# An antibody Fv against a helical surface of a DUF3263 protein

The target was a DUF3263 domain-containing protein from Pseudoclavibacter: MINARARALLEFEAANPGRDLPKLDKIRRLGLTPEGYESRLEQLVADVDVMAEYPELVYRYWNQRRENGSRR

The starting binder was an antibody Fv with these variable domains: VH: EVQLVQSGAEVKKPGESLKISCKGSGYDFTEALTGWVRQMPGKGLEWMGIINAEFNNIRYSPSFQGQVTISADKSITTAYLQWSSLKASDTAMYYCARYPFTPGQLKADLWGQGTLVTVSS VL: DIVMTQTPLSSPVTLGQPASISCRSSQSLTRSDGVRQLSWLQQRPGQPPRLLIYEGSKRFSGVPDRFSGSGAGTDFTLKISRVEAEDVGVYYCMQLLVLPNTFGGGTKVEIK

Computed backbone of the complex, before any changes:
């Protein structure tokens, strides 16, 4: 089950795909570092409940990871 | 070729432990989820649980939570289903299935051949 | 858990005639973007399940076009336009909207 804080971050990522400067500014205005944001997102896309509810987001994340090499 | 190959049939007594395997080949095991499904003799399909082997993230069906253990070893592209103490009611066919990461919806697009587990005195 | 109800339990069919299988869910399986979270599986005698239809109506690779899926929301149908001997088996609907995924009870198609 996805909690409200996790859902908010997933909804933000769904609405703001990519890693451009305007997105990084929005992340900072949320009180997160880009690194902290990415770490939280990585934990979420590993969750099978998130994969079930946000399949397009998870597919995009894993596809980008394959193209850019492992981030593990 | 893309396939899931399961370990062979098992004949066990109540109280014994068992670990059966499901090896994925011909695809990147860490870019898909692996699920387990039970089919009791003459009955339908029951979803047991699913694992993301890359991160060892697991979800059990409530009916199977605490009854079995799902695990994986990604270095040999293998998922496992394990009982610490078998019961006669565990007699069934067990299938593994692959859920590849794809656009739209996860789908169980590849199934193992099944492992028959027989538990009797 | 989402309850899946299949009808009929058994569908004896004359070779070459159509078969129709119904699946109903306890809640809508259609996502807000229109994607239907419903698959159909075929299990031939002595074989594992295999995927026939996903997203309600899309045929999986290698599945003959005599198989078609339709429906939305809580009501879904699998049709076989002309049943062949190789179509004998049990057909299951499966919802993939939430975990745990759940299956219908199965429909046995057999030649009369």
């Amino acid at each position: 089950m996805i909690n409200a804080r996790a859902r908010a971050l997933l909804e933000f990522e769904a609405a703001n795909p990519g890693r451009d400067l305007p997105k990084l500014d929005k992340i900072r205005r949320l009180g997160l570092t880009p690194e902290g944001y990415e770490s939280r997102l990585e934990q979420l896309v590993a969750d099978v409940d998130v994969m079930a509810e946000y399949p397009e987001l998870v597919y995009r994340y894993w596809n980008q990871r394959r193209e850019n090499g492992s981030r593990r | 070729e893309v396939q899931l190959v399961q370990s062979g049939a098992e004949v066990k007594k109540p109280g014994e432990s068992l670990k059966i395997s499901c090896k994925g080949s011909g695809y990147d095991f860490t870019e898909a989820l692996t699920g387990w499904v039970r089919q009791m003799p003459g009955k339908g399909l029951e979803w047991m649980g699913i694992i993301n082997a890359e991160f060892n993230n697991i979800r059990y069906s409530p009916s199977f939570q605490g009854q079995v253990t799902i695990s994986a070893d990604k270095s040999i592209t293998t998922a496992y289903l394990q009982w610490s103490s078998l019961k006669a009611s565990d007699t069934a066919m067990y299938y593994c299935a692959r859920y590849p990461f794809t656009p739209g919806q996860l789908k169980a697009d590849l199934w193992g051949q099944g492992t028959l587990v027989t538990v009797s005195s | 858990d989402i309850v899946m109800t299949q009808t009929p339990l058994s569908s004896p069919v004359t070779l070459g005639q159509p078969a129709s299988i119904s699946c109903r869910s306890s809640q809508s399986l259609t996502r807000s973007d229109g994607v239907r979270q419903l698959s159909w599986l075929q299990q031939r005698p002595g074989q594992p399940p295999r995927l026939l239809i996903y997203e309600g109506s899309k045929r999986f690779s290698g599945v003959p076009d005599r198989f078609s899926g339709s429906g939305a929301g809580t009501d879904f149908t699998l049709k076989i336009s002309r049943v062949e001997a190789e179509d004998v088996g049990v057909y299951y609907c499966m919802q993939l909207l939430v975990l745990p995924n759940t299956f219908g009870g199965g429909t046995k198609v057999e030649i009369k």

Binder residues carry the prefix H: or L: for the heavy or light chain, and target residues have no prefix. Numbering runs sequentially along each chain and follows no antibody scheme. All structures and binding outcomes were computed, and none was tested by experiment.

The site was a mostly helical surface. Ala46, Val48, Met51, Ala52, Tyr59 and Trp62 offered hydrophobic contacts, while Asp49, Glu56 and Arg66 supplied charges.

In the starting model, H:Leu33, H:Ile50, H:Leu106 and L:Leu99 together covered Val48, Met51 and Ala52. H:Phe55 and H:Phe101 met Trp62, and H:Pro103 rested on Tyr59. Salt bridges joined H:Glu31 to Arg66 and H:Arg59 to Asp49. Each mutant was compared with the parent sequence, meaning the best design up to that point.

## CDR-H2 and the CDR3 loops around Met51

Predicted binding worsened with H:N52I + H:T102K + L:L99F. In the parent sequence, H:Asn52 of CDR-H2 hydrogen-bonded to the Ala46 backbone and lay against Met51. H:Thr102 of CDR-H3 grazed Tyr59, and L:Leu99 of CDR-L3 covered Val48 and Ala52. The mutant could not be placed reliably on the target. Isoleucine cannot form a side-chain hydrogen bond, lysine adds charge, and phenylalanine needs more room than leucine, but the loss could not be assigned to any one edit.

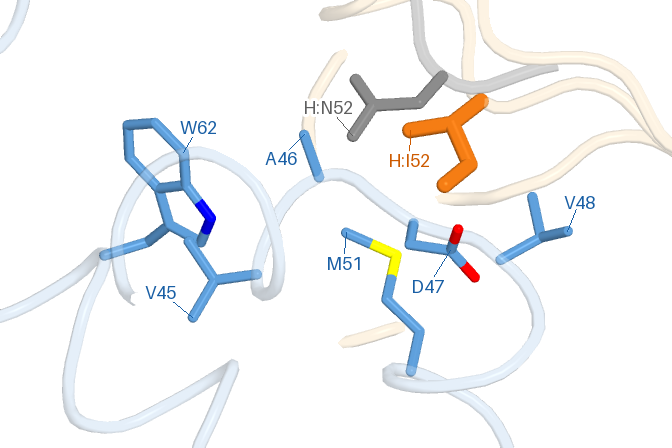
H:N52I is shown near Ala46, Val48 and Met51, with the old side chain gray, the new one orange and target residues blue. Each close-up shows one of several predicted models, with close polar atoms joined by dashes; the description keeps to bonds found in a majority of the models.

Carrying H:F101A, the binder was predicted to bind worse than the parent sequence. The phenyl ring in CDR-H3 had spanned Met51 and Trp62, and the alanine mutant gave no dependable model of the complex. A methyl group was probably too small to cover this hydrophobic surface.

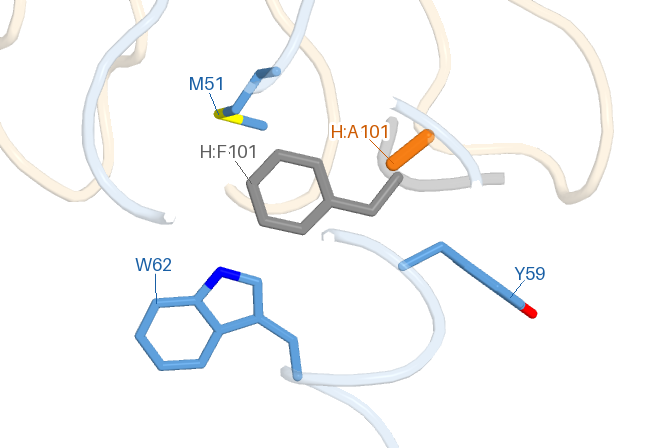
H:F101A is shown with target Met51, Tyr59 and Trp62.

H:R59L yielded a far looser predicted binder. H:Arg59 of CDR-H2 had formed a salt bridge with Asp49, which the shorter, uncharged leucine could not reproduce. The mutant's position on the target was uncertain, but the size of the loss suggested that Asp49 needed a positive partner.

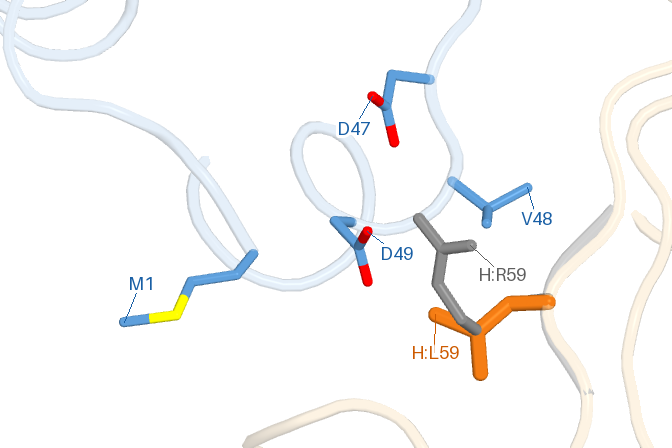
The H:R59L mutant is laid onto the pose of the parent sequence, near target Asp47, Val48 and Asp49.

## The heavy-chain loops along Trp62 and Glu56

Once H:F101L was introduced, the predicted interaction persisted at about the same strength. Leucine kept the contacts with Met51 and Trp62 and also reached Val58 and Tyr59, while H:Asn57 settled against Val48. The wider contact brought no advantage, so the parent sequence was retained. Read beside the alanine mutant, this result suggested that the position needed hydrophobic bulk but could do without a ring.

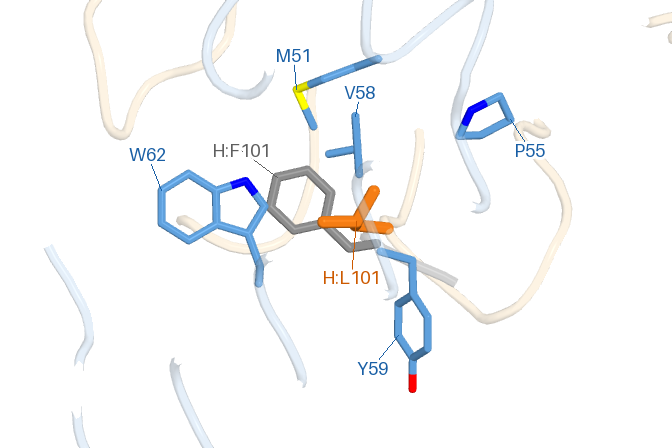
H:F101L is shown among target Met51, Val58, Tyr59 and Trp62.

Modelled binding held with H:F55Y. Either ring at this CDR-H2 position lay against Ala46 and Trp62. The added hydroxyl apparently neither disturbed the packing nor found a useful partner, and the edit was not kept.

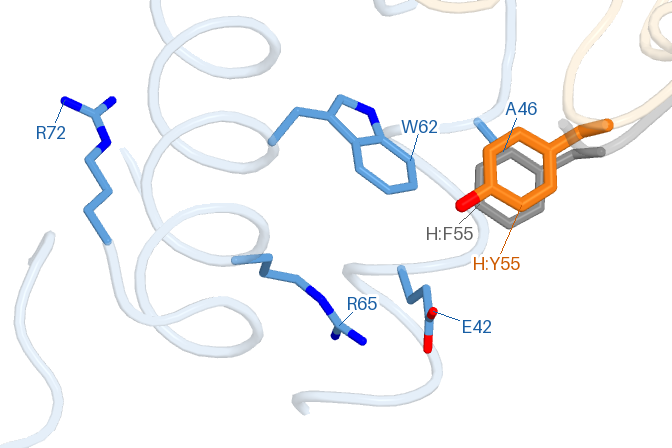
H:F55Y is shown beside target Ala46, Trp62 and Arg65.

Carrying H:E54Y, the binder was expected to bind worse than the parent sequence. H:Glu54 of CDR-H2 had leaned on Trp62, and no trustworthy arrangement emerged for the mutant. The bulky ring may have fitted poorly there, although the contacts could not establish the cause.

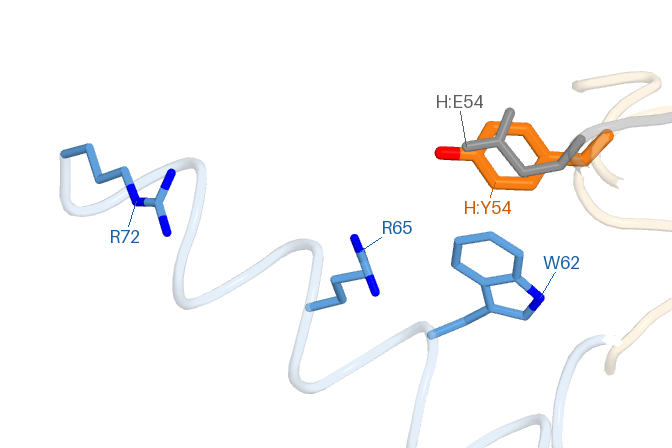
H:E54Y is shown with target Trp62, Arg65 and Arg72.

H:F101Y yielded a binder predicted to be about equivalent to the parent sequence, and it was not carried forward. Tyrosine met Met51 and Trp62 as phenylalanine had, again consistent with a position that accepted several large side chains with ample nonpolar surface.

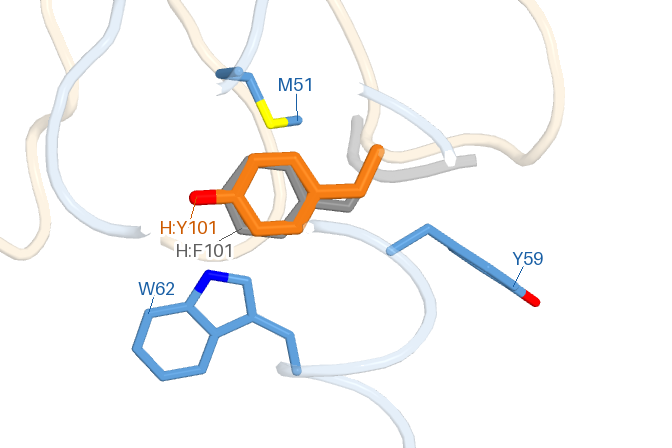
H:F101Y is shown next to target Met51, Tyr59 and Trp62.

Once H:G104S was introduced, computed binding remained much the same. The backbone of H:Gly104 in CDR-H3 had hydrogen-bonded to Glu56, whereas serine only brushed Pro55. Elsewhere, L:Asp33 came close to the similarly charged Glu56. Both changes looked unfavorable, so the contacts did not explain the even result. The parent sequence stayed in place.

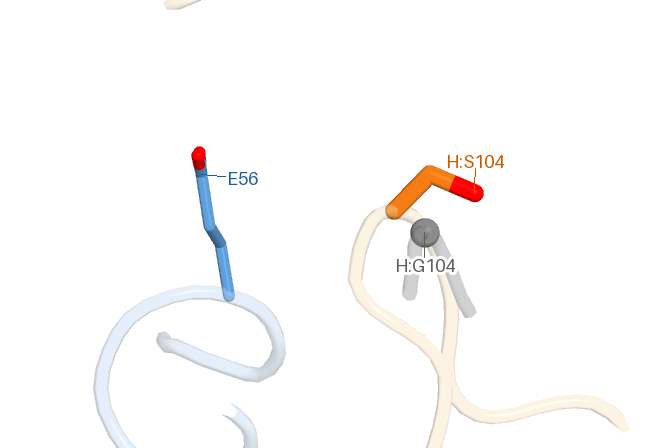
H:G104S is shown with target Glu56.

## The Met51 patch and the light-chain edge

Predicted binding improved with H:N52M + H:F101L + L:L96N, and this mutant became the parent sequence. H:Met52 gave up the hydrogen bond to Ala46 but stayed against Met51. H:Leu101 touched Met51 without the former ring's contact with Trp62. In CDR-L3, L:Asn96 lightly touched Ala52, where leucine had made no steady target contact.

Around these edits, H:Phe55 gained Met51, H:Asn57 shifted its packing from Asp47 to Val48, and L:Val98 reached Glu53. A flexible methionine may have helped CDR-H2 settle over the hydrophobic patch. H:F101L alone had been neutral, however, and neither other edit was tested alone, so the gain belonged to the combination.

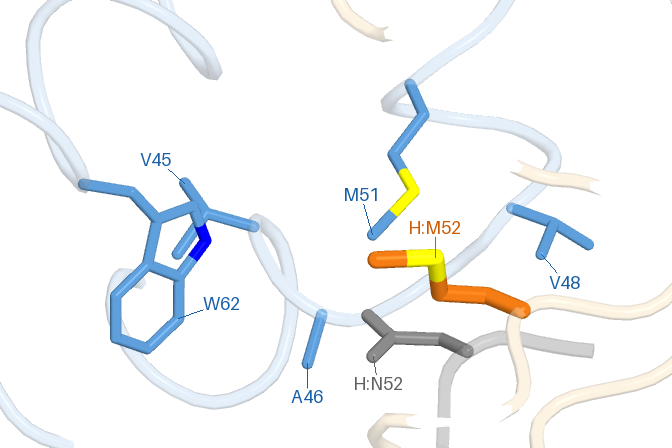
H:N52M is shown among target Ala46, Val48, Met51 and Trp62.

Carrying L:D33N, the binder was predicted to bind better than the parent sequence, and the edit was kept. L:Asp33 of CDR-L1 had made no lasting contact, while asparagine just reached Glu56. L:Leu99 also lost a contact with Asp49. Because an amide keeps roughly the shape of aspartate without its charge, reduced repulsion from Glu56 was a plausible explanation.

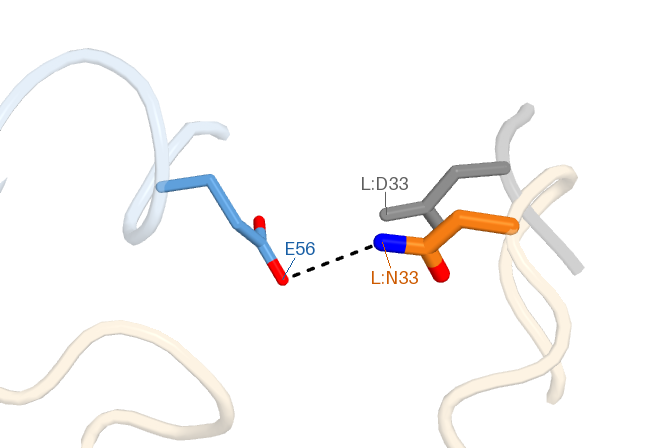
L:D33N is shown with target Glu56.

H:M52F, applied to this binder, yielded a looser predicted complex, so methionine stayed. Phenylalanine still contacted Met51, but H:Phe55 no longer did, and H:Asn57 lost both its packing and its hydrogen bond at Val48. New hydrogen bonds to the target backbone, from H:Asn57 to Ala46 and from L:Arg31 to Ala52 and Glu53, did not compensate. The rigid ring probably displaced its CDR-H2 neighbors.

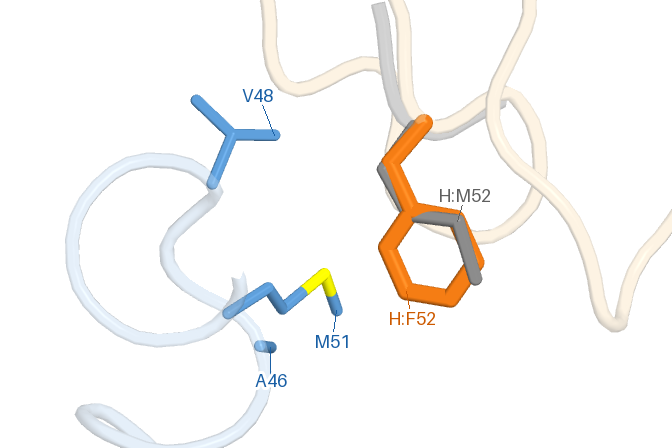
H:M52F is shown beside target Ala46, Val48 and Met51.

## CDR-H3 and the rim of the site

Once H:P100E was introduced, the modelled interaction strengthened, and the mutant became the parent sequence. Neither proline nor glutamate at this CDR-H3 position made steady contact with the target. Next to it, H:Leu101 left Met51 and gained Pro55 and Val58. H:Asn57 moved its hydrogen bond from the backbone of Val48 to that of Ala46, and L:Arg31 lost contact with Pro55. The effect was presumably indirect: proline restricts the backbone, and its removal may have let the loop sit differently.

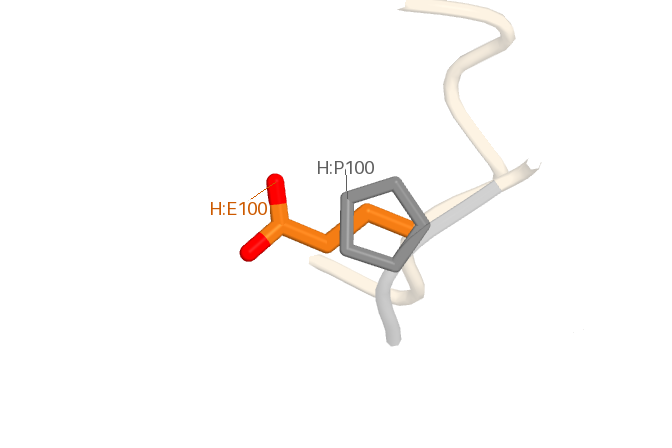
H:P100E is shown with no target residue close enough to be drawn.

Computed binding held with H:L101I, and leucine was retained. Leucine had rested on Pro55, Val58 and Tyr59, and isoleucine exchanged Pro55 for Met51. This hydrophobic surface seemed broad enough to accept either branching pattern.

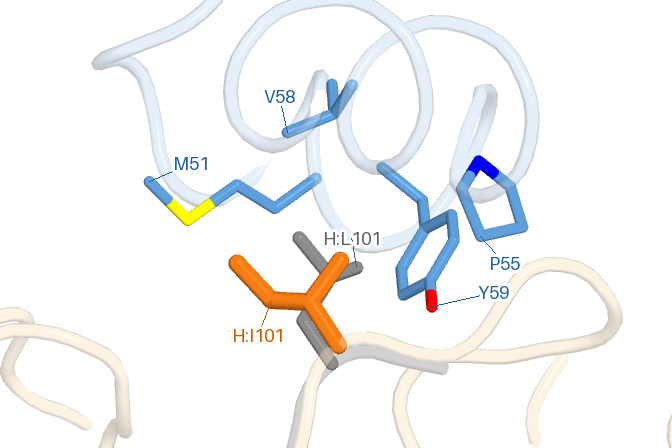
H:L101I is shown among target Met51, Pro55, Val58 and Tyr59.

Carrying H:E54R, the binder was predicted to bind like the parent sequence, which remained unchanged. In this background, neither glutamate nor arginine had a steady target contact. Tolerance of the reversal suggested that charge mattered little here. The earlier loss with tyrosine may have reflected its shape or the different parent sequence.

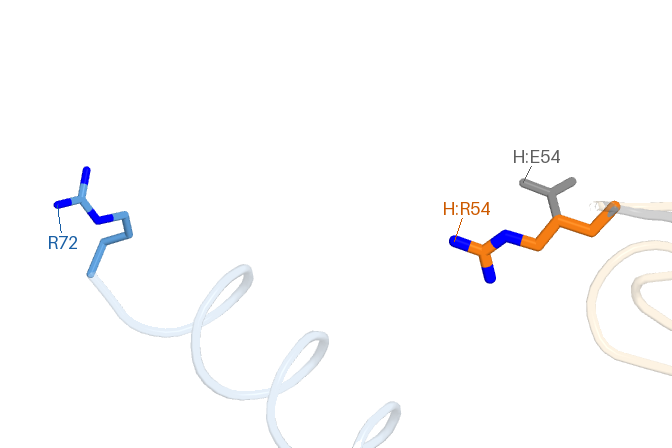
H:E54R is shown with target Arg72.

H:Q105S yielded a binder of about the same predicted strength and was not adopted. Both side chains at this CDR-H3 position only skimmed Pro55, so shortening glutamine probably sacrificed little. H:Asn57 regained contact with Asp47 and returned its hydrogen bond from the Ala46 backbone to that of Val48.

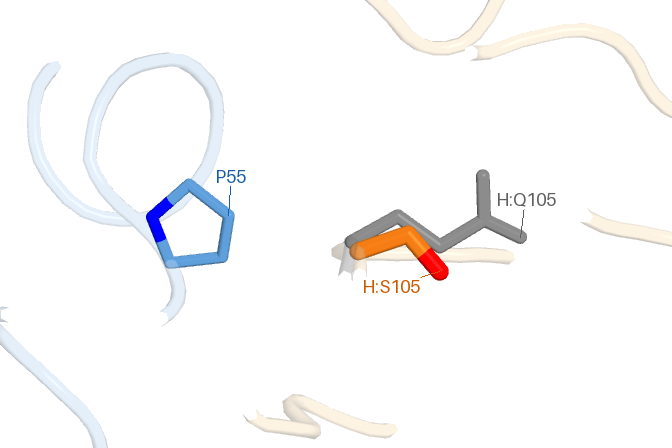
H:Q105S is shown beside target Pro55.

Once H:T102L was introduced, the predicted interaction was about as strong as before, and threonine stayed. Both residues made only glancing contact with Pro55 and Tyr59. H:Leu101 traded Tyr59 for Met51, and H:Asn57 again switched its hydrogen bond from Ala46 to Val48. The added hydrophobic surface apparently lay too far toward the rim to be usefully buried.

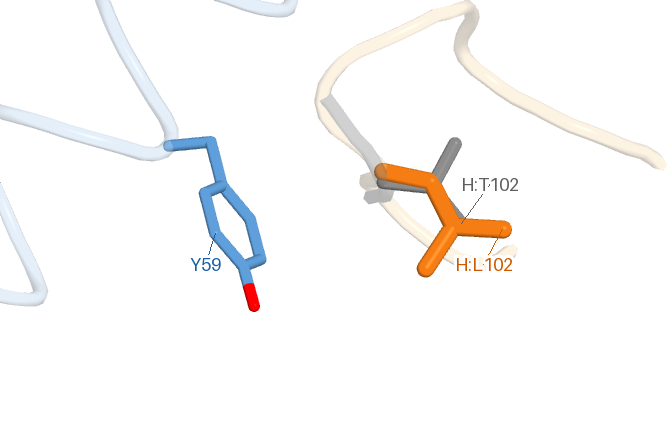
H:T102L is shown with target Tyr59.

## The whole interface

The best design combined H:N52M + H:P100E + H:F101L + L:D33N + L:L96N. Its predicted binding was far better than that of the starting Fv, although confidence in the modelled interface was only moderate.

Its sequence was: VH: EVQLVQSGAEVKKPGESLKISCKGSGYDFTEALTGWVRQMPGKGLEWMGIIMAEFNNIRYSPSFQGQVTISADKSITTAYLQWSSLKASDTAMYYCARYELTPGQLKADLWGQGTLVTVSS VL: DIVMTQTPLSSPVTLGQPASISCRSSQSLTRSNGVRQLSWLQQRPGQPPRLLIYEGSKRFSGVPDRFSGSGAGTDFTLKISRVEAEDVGVYYCMQNLVLPNTFGGGTKVEIK

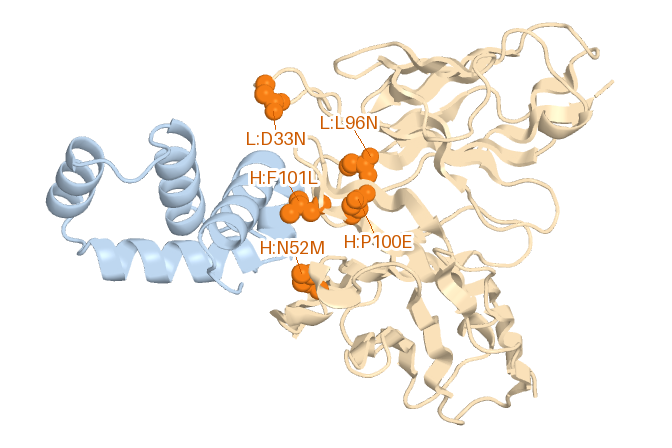
The whole complex is shown with the target pale blue, the binder pale orange and the side chains that differ from the start as orange spheres.

The predictions favored a hydrophobic center bordered by matching charges. H:Leu33, H:Ile50, H:Leu106 and L:Leu99 covered the patch formed by Val48, Met51 and Ala52. Flexible H:Met52 lay on Met51, and H:Phe55 spanned Ala46, Met51 and Trp62, at a position where tyrosine had also been tolerated. H:Leu101 covered Pro55, Val58 and Tyr59, and its position accepted large aliphatic or aromatic side chains.

Among the polar contacts, the salt bridge from H:Arg59 to Asp49 had the clearest support. H:Glu31 paired with Arg66, and H:Asn57 and L:Arg31 hydrogen-bonded to the target backbone, although those positions were never edited. The predictions also preferred neutral L:Asn33 near Glu56, and glutamate over proline at H:100.

The changes to avoid, by these predictions, were removing the positive partner of Asp49, shrinking H:101 to alanine, placing phenylalanine at H:52 or tyrosine at H:54, and putting an acidic side chain at L:33.